The target was a cupin from Deinococcus, possibly a single domain of the protein, and the binder was a nanobody (VHH).

Target sequence: MPSRARPEAPPPLNLARLAAGAPGAWVVLPGAEVRVLAMDGKQAGPSESGWLVCLTGEALIDLSEGDFVRLRASEAHRLTPADDWEALPVKAGTVLMLVPDGQQ

Starting nanobody: QVQLQESGGGLVQAGGSLRLSCAASGYTFTIGLTAWYRQAPGKEREFVAAILRNSELVYADSVKGRFTISRDNAKNTVYLQMNSLKPEDTAVYYCAAYTLFEGRRYEYWGQGTQVTVSS

Modelled complex:
């Protein structure tokens, strides 16, 4: 059987550049529910279960119980629906990604 | 009524040291996060350092190893010890406090203190 030619892969999507197109706003990745944010100051987060990931930079995550969590590049924090959270950037160029839980 | 008051700014030669203080009235620093920010003329305000409720310390890369944030609970005062100062550290330095009380977030700012580092 002849092998199927593999189509040329699309170029990689640069998430930091995508987010930087709308600083301070969550940008949805095409065809997904994953969102990215280029931080330009304190940012409230949506109340969703899933993972909050720091792609670049560093942020302090203010959880509704009064404790801040330090989130550095390549770190992730588990969010529950009860979390009412805000993030503070502590480095220029901080980009966060929100990966919501899948549907049942 | 919450007030934060910065002090300790001034003119210093490069390589010198200054210690900034942030004193609070109507607020207790142990109940929240305290941060120092700075703003140079024509630039956006940038994060410098923070001390969390649990006493964890966070620093911007540009000041790490030169600046130390600390908190004296008995005096209800947060400090920023600035060593090995450089001209690019010239800015107005602001103390900010962030807390959650009875389900509401509060954010307080001082009026700022000028730091000028001459070459």
């Amino acid at each position: 059987m002849p092998s199927r030619a593999r189509p040329e892969a699309p170029p990689p999507l640069n998430l930091a550049r995508l987010a930087a197109g709308a600083p301070g706003a969550w940008v949805v990745l095409p065809g997904a529910e994953v969102r990215v944010l280029a931080m330009d100051g304190k940012q409230a987060g949506p109340s969703e279960s899933g993972w909050l990931v720091c792609l670049t930079g560093e942020a302090l995550i203010d959880l509704s119980e009064g404790d801040f969590v330090r989130l550095r590049a390549s770190e992730a924090h588990r969010l529950t629906p009860a979390d009412d959270w805000e993030a503070l950037p502590v480095k220029a160029g901080t980009v966060l990604m929100l990966v919501p839980d899948g549907q049942q | 009524q919450v007030q934060l008051q910065e002090s300790g700014g001034g003119l210093v030669q490069a390589g010198g040291s200054l210690r900034l203080s942030c004193a609070a009235s109507g607020y207790t620093f142990t109940i929240g996060l305290t941060a120092w920010y700075r703003q140079a003329p024509g630039k956006e305000r940038e994060f410098v350092a923070a001390i969390l409720r649990n006493s964890e310390l966070v620093y911007a890369d540009s000041v790490k190893g030169r600046f130390t944030i600390s908190r004296d609970n008995a005096k209800n005062t947060v400090y920023l010890q600035m060593n090995s100062l450089k001209p690019e550290d010239t800015a107005v330095y602001y103390c900010a406090a962030y807390t959650l009380f009875e389900g509401r977030r509060y954010e307080y700012w001082g009026q700022g203190t000028q730091v000028t580092v001459s070459s």

The site spanned several strands and their adjoining loops. There the target presented hydrophobic Leu60, Phe68, Leu88 and Val90, acidic residues including Asp62, Asp67, Asp84 and Glu86, and basic Lys42, Arg70 and Lys91. Numbering ran sequentially along each chain, without an antibody scheme, and every swap was in the binder. All structures and binding effects were computed with a model rather than measured.

## Serine at 52

Serine in place of Leu52 greatly weakened predicted binding. In the starting nanobody, this CDR2 leucine lay against target Leu60 and Phe68. The variant could not be placed reliably, so the loss of that hydrophobic contact was only a likely cause. The starting sequence remained the working design.

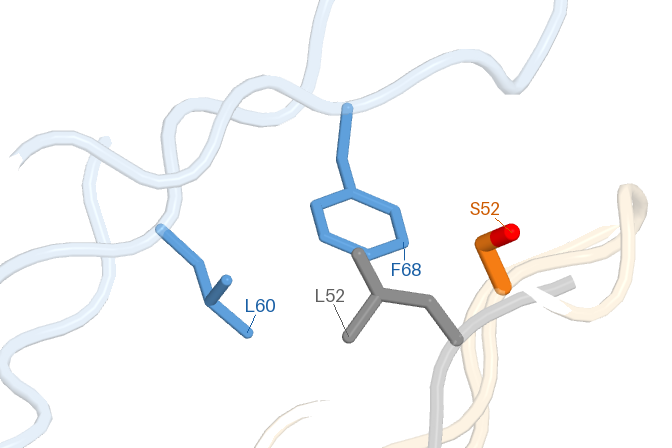
Serine (orange) in place of Leu52 (gray), with target Leu60 and Phe68 (blue). Each close-up shows one of several predicted models, with close polar atoms joined by dashes; the text follows the consensus of the predictions, so the two can differ.

## Serine at 100

With serine in place of Leu100, predicted affinity rose sharply over the working design. The CDR3 leucine had rested on target Ser64, Glu65 and Gly66, whereas serine only grazed target Asp62. Taking a purely hydrophobic side chain off a polar loop may have helped. The swap was carried forward.

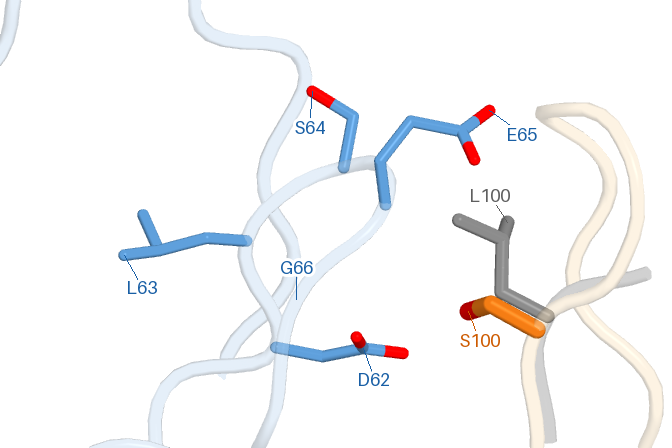
Serine in place of Leu100, with target residues Asp62 through Gly66.

## Asparagine at 52

Carrying asparagine in place of Leu52, the binder was predicted to bind far worse than the working design. Asparagine still met target Phe68, but the binder shifted. Its Arg53 lost a salt bridge to target Asp67, its Val58 left target Val90, and its Asp61 gave up packing against target Lys91 while pairing with target Arg70. A polar amide probably suited the aromatic ring poorly, despite being close to leucine in size.

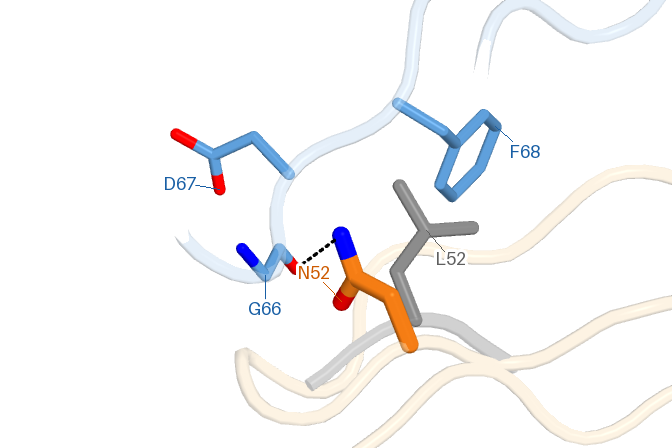
Asparagine in place of Leu52 near target Gly66, Asp67 and Phe68, with the old binder overlaid on the new pose.

## Proline at 105

Proline in place of Arg105 weakened modelled binding. The CDR3 arginine had formed salt bridges with target Asp62, Asp84 and Glu86, hydrogen-bonded to the backbone of both aspartates and leaned on target Trp85. Proline, short and unable to donate a hydrogen bond, only brushed this region.

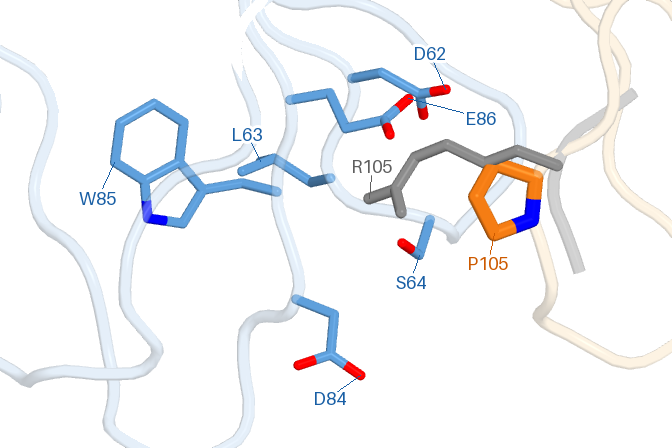
Proline in place of Arg105, with target Asp62, Asp84, Trp85 and Glu86.

## Serine at 98

Computed affinity fell far below that of the working design with serine in place of Tyr98. The CDR3 tyrosine had contacted target Phe68 and Leu88, which serine was presumably too small to span. No dependable pose emerged to check this.

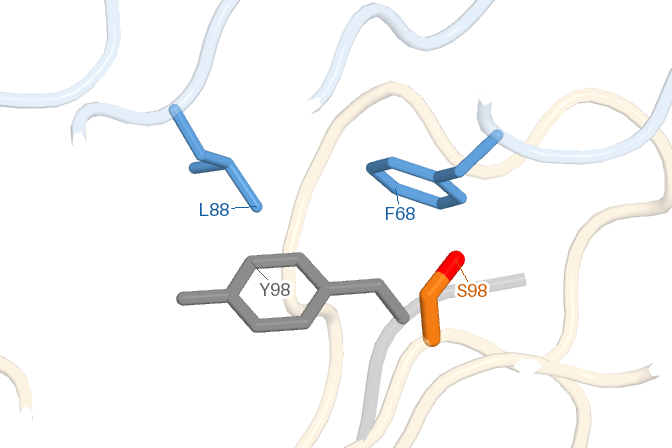
Serine in place of Tyr98, overlaid on the earlier design's pose, with target Phe68 and Leu88.

## Arginine at 107

With arginine in place of Glu107, the binder was expected to bind worse than the working design. The charge reversal in CDR3 traded a salt bridge with target Lys42 for bridges with target Asp62 and Glu86. Binder Arg105 already engaged those acids, so the new pairings may have added little.

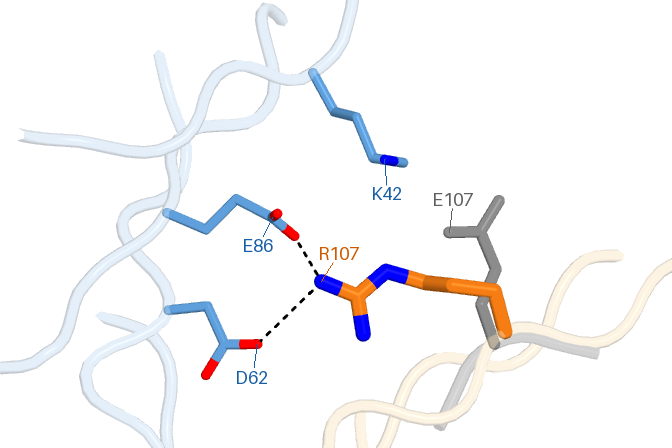
Arginine in place of Glu107, with target Lys42, Asp62 and Glu86.

## Tryptophan at 33

Tryptophan in place of Leu33 severely weakened predicted binding. The CDR1 leucine had sat on target Leu60 and Phe68. On the target, tryptophan kept Leu60, reached Leu88 and hydrogen-bonded to Asp62, but left Phe68. Binder Tyr37 and Phe47 gained contact with target Leu88, while binder Tyr98 lost its hydrophobic partners and binder Arg53 its salt bridge. The large ring seemed to make its contacts at its neighbours' expense.

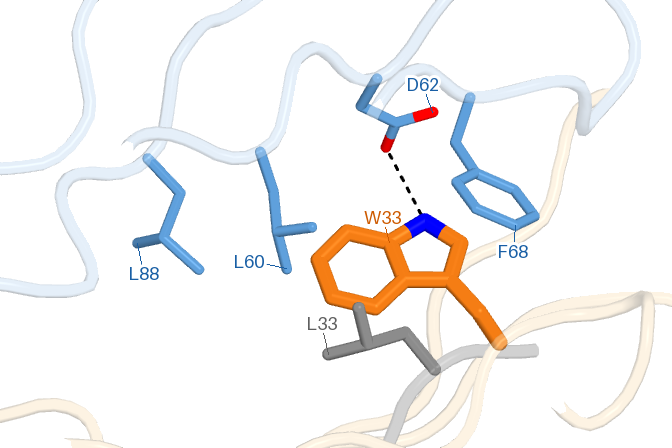
Tryptophan in place of Leu33, with target Leu60, Asp62, Phe68 and Leu88.

## Valine at 52

Relative to the working design, modelled affinity decreased with valine in place of Leu52. Valine still touched target Phe68, but binder Tyr98 no longer did. Binder Arg53 also lost its bridge to target Asp67, and binder Asp61 its packing against target Lys91. Hydrophobicity alone apparently could not replace leucine's length and shape.

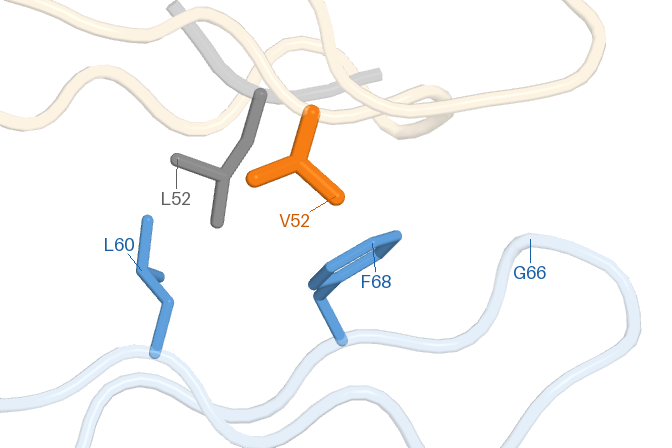
Valine in place of Leu52, with target Leu60, Gly66 and Phe68.

## Tyrosine at 100

Carrying tyrosine in place of Ser100, the binder was predicted to bind much like the working design. Tyrosine lay against target Ser64 and Glu65, where serine had made almost no contact. Bulk alone therefore seemed not to have been leucine's problem, leaving its lack of a polar group or its contact with target Gly66 as possibilities. Serine was kept.

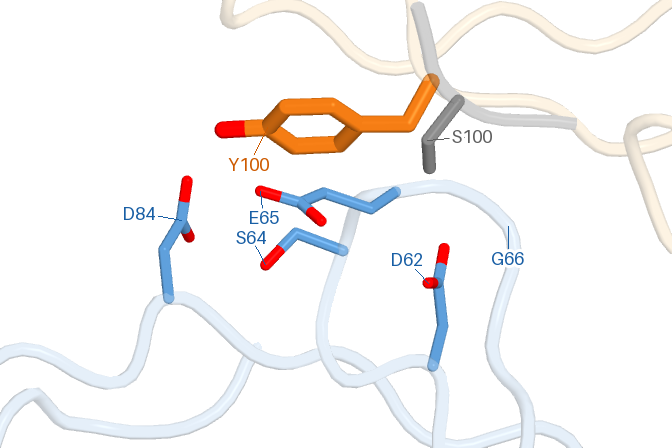
Tyrosine in place of Ser100, with target Asp62, Ser64, Glu65 and Gly66.

## Valine at 33

Valine in place of Leu33 weakened computed binding. The shorter side chain held target Phe68 but no longer reached target Leu60. A new hydrogen bond from binder Ser100 to the backbone of target Gly66 apparently did not make up the difference.

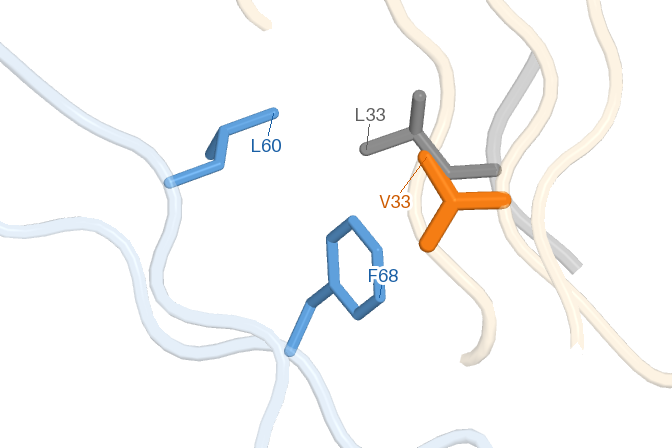
Valine in place of Leu33, with target Leu60 and Phe68.

## Tyrosine at 33

With tyrosine in place of Leu33, predicted affinity dropped steeply from that of the working design. The complex was too uncertain for its contacts to be read. As with tryptophan, a rigid ring may not have fitted where leucine met target Leu60 and Phe68.

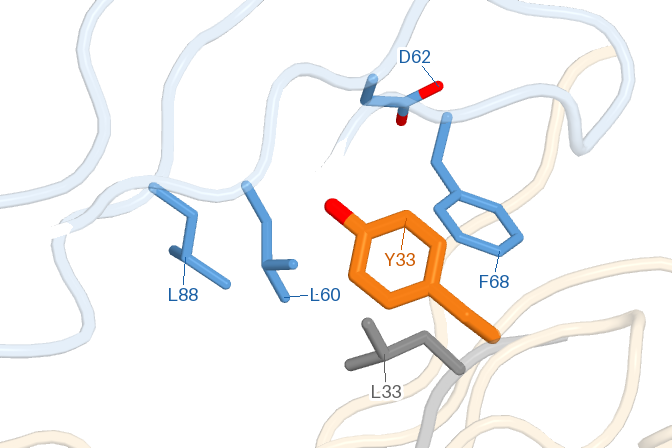
Tyrosine in place of Leu33, with target Leu60, Asp62, Phe68 and Leu88.

## Aspartate at 98

Bearing aspartate in place of Tyr98, the binder was expected to bind far worse than the working design. No trustworthy pose was found. The swap removed the ring that had covered target Phe68 and Leu88, and probably put a charge against that nonpolar surface.

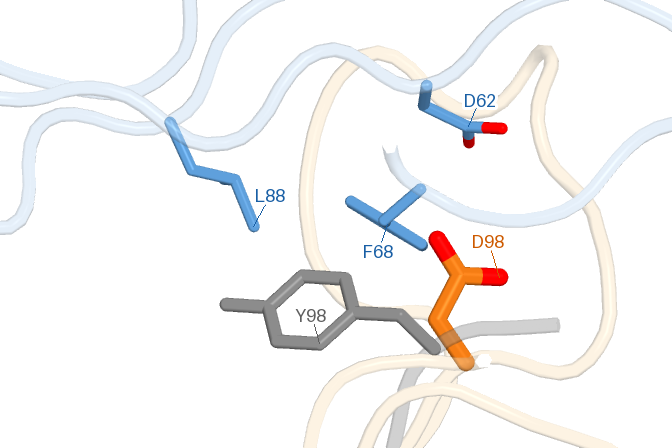
Aspartate in place of Tyr98, overlaid on the earlier design's pose, with target Asp62, Phe68 and Leu88.

## Asparagine at 105

Asparagine in place of Arg105 weakened predicted binding. Arginine's salt bridges, backbone hydrogen bonds and close packing gave way to glancing contacts around target Asp62, Asp84 and Glu86. Although polar, asparagine seemed too short to lie along this surface.

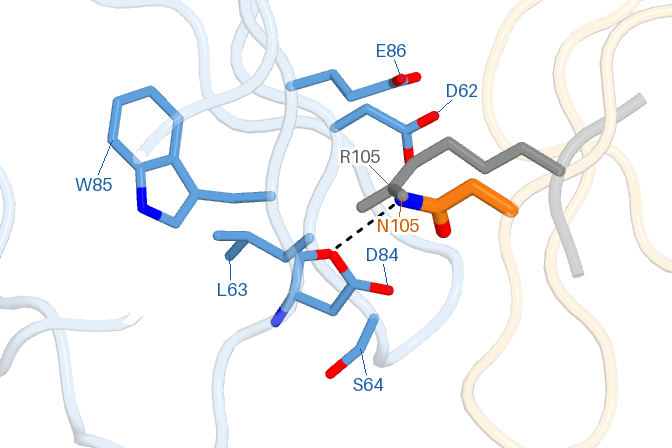
Asparagine in place of Arg105, with target Asp62, Asp84, Trp85 and Glu86.

## Lysine at 32

Modelled affinity increased over the working design with lysine in place of Gly32. The CDR1 glycine had made no lasting contact. Lysine formed a salt bridge with target Asp62, hydrogen-bonded to the backbone of target Leu63 and Gly66, and lay against target Phe68, so both its charged tip and its hydrocarbon stem appeared useful. Binder Arg105 gave up its bridge and hydrogen bond to that aspartate, and binder Glu107 came near the like-charged target Glu86. The swap joined Ser100 in the working design.

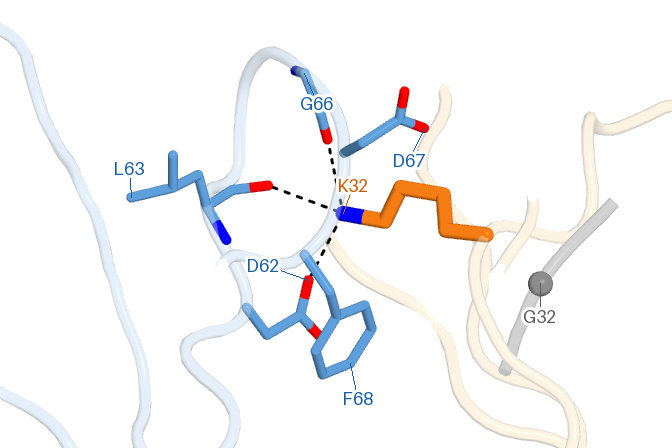
Lysine in place of Gly32, with target Asp62, Leu63, Gly66 and Phe68.

## Glutamate at 105

Carrying glutamate in place of Arg105, the binder was predicted to bind worse than the new working design. Glutamate touched target Ser64 but lacked arginine's remaining bridges to target Asp84 and Glu86. It also brought a negative charge close to target Asp62, which probably repelled it.

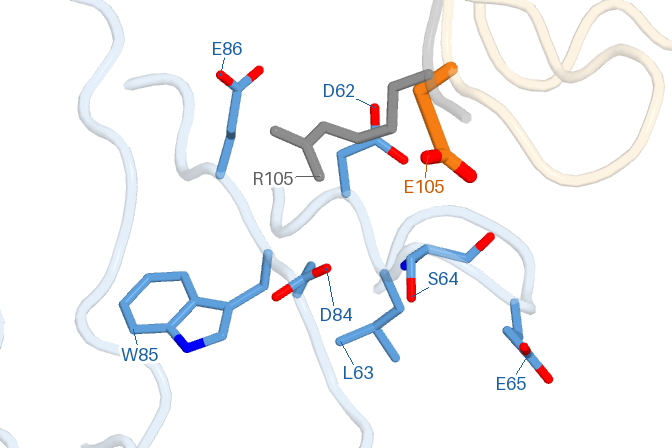
Glutamate in place of Arg105, with target Asp62, Ser64, Asp84 and Glu86.

## Tryptophan at 58

Tryptophan in place of Val58 greatly weakened computed binding. It kept the CDR2 valine's contacts with target Arg70 and Val90 and added target Glu58 and Leu60. However, binder Leu33 lost target Leu60, and binder Asp61 stopped packing against target Lys91. The extra bulk may have displaced more valuable contacts than it supplied.

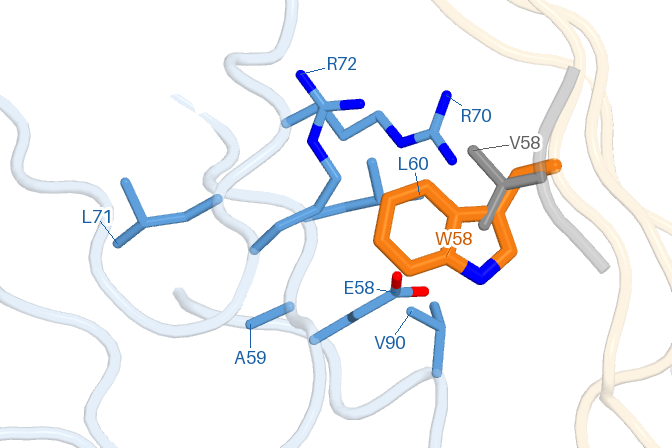
Tryptophan in place of Val58, with target Glu58, Leu60, Arg70 and Val90.

## Methionine at 105

Predicted affinity stayed near that of the working design with methionine in place of Arg105. Methionine made no salt bridges, yet covered much the same target surface, Asp62 to Ser64 and Asp84 to Glu86. Like-charge approaches also disappeared between binder Lys64 and target Lys91 and between binder Glu107 and target Glu86. With binder Lys32 present, length and packing seemed able to stand in for positive charge here. Arginine was retained.

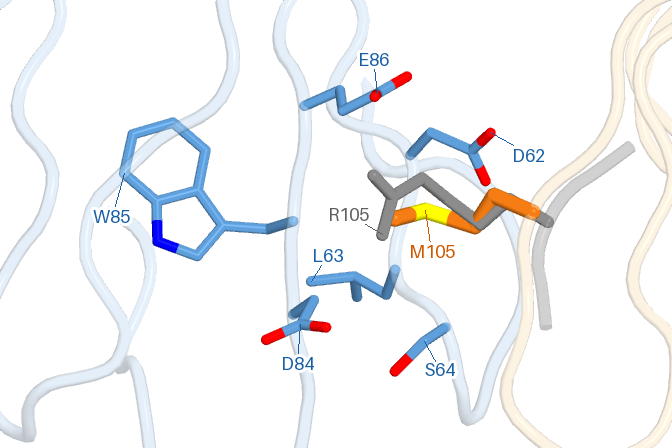
Methionine in place of Arg105, with target Asp62 to Ser64 and Asp84 to Glu86.

## Arginine at 102

With arginine in place of Glu102, the binder was expected to bind about as well as the working design. The CDR3 glutamate had no stable partner, and arginine only skimmed target Glu65, suggesting a peripheral position. Binder Ser100 gained a hydrogen bond to the backbone of target Ser64 without evident benefit. The swap was not kept.

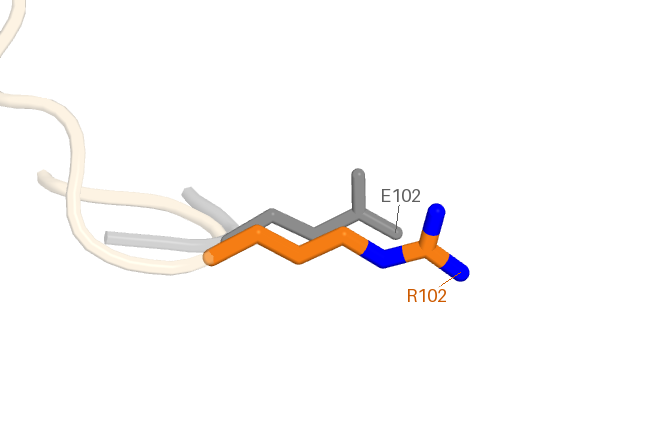
Arginine in place of Glu102, with no target residue near enough to be drawn.

## Aspartate at 33

Aspartate in place of Leu33 sharply weakened modelled binding. The variant's position on the target was left uncertain. Setting a carboxylate where leucine had covered target Leu60 and Phe68 likely cost both packing and hydration.

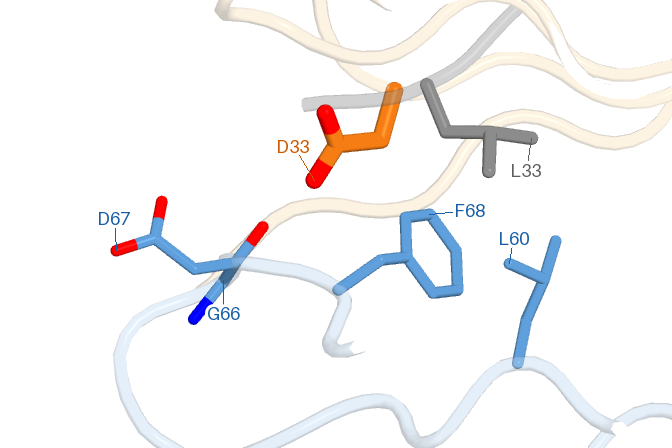
Aspartate in place of Leu33, with target Leu60, Gly66, Asp67 and Phe68.

## The final design

The best design carried lysine in place of Gly32 and serine in place of Leu100. It was predicted to bind far better than the starting nanobody, and its interface was modelled with confidence.

Final nanobody: QVQLQESGGGLVQAGGSLRLSCAASGYTFTIKLTAWYRQAPGKEREFVAAILRNSELVYADSVKGRFTISRDNAKNTVYLQMNSLKPEDTAVYYCAAYTSFEGRRYEYWGQGTQVTVSS

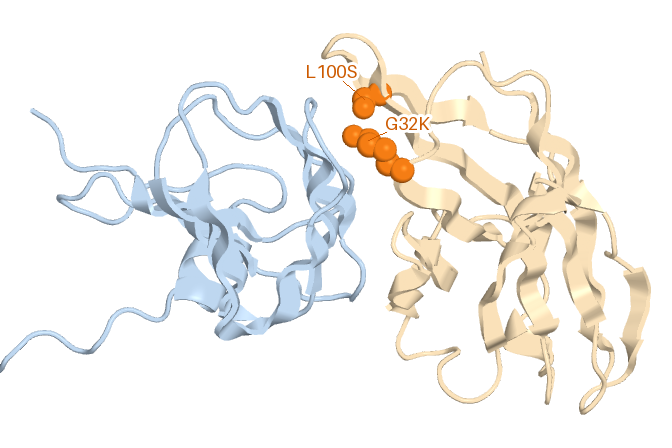
The final complex, with the target pale blue, the binder pale orange, and binder Lys32 and Ser100 as orange spheres.

## What the target wanted

The predictions favored a closely fitted hydrophobic centre, with binder Leu33, Leu52 and Tyr98 gathered on target Phe68 and extending to target Leu60 and Leu88. Every replacement tried at these positions fared worse, though valine cost less than the other substitutes for either leucine.

Around that centre, they favored lysine at binder position 32, reaching target Asp62 and the nearby backbone, and serine or tyrosine over leucine at 100. Binder position 105 called for a long side chain, either arginine or, as tested alongside Lys32, methionine. Glutamate at 107, paired with target Lys42, was preferred to arginine. Binder Arg53, Glu56 and Asp61 formed salt bridges with target Asp67, Arg70 and Lys91 respectively, and binder Phe47 covered target Leu60 and Val90, but none of these was varied.

In the binder, the predictions argued against small or polar residues in the hydrophobic centre, large rings at 33 or 58, and short or acidic side chains at 105.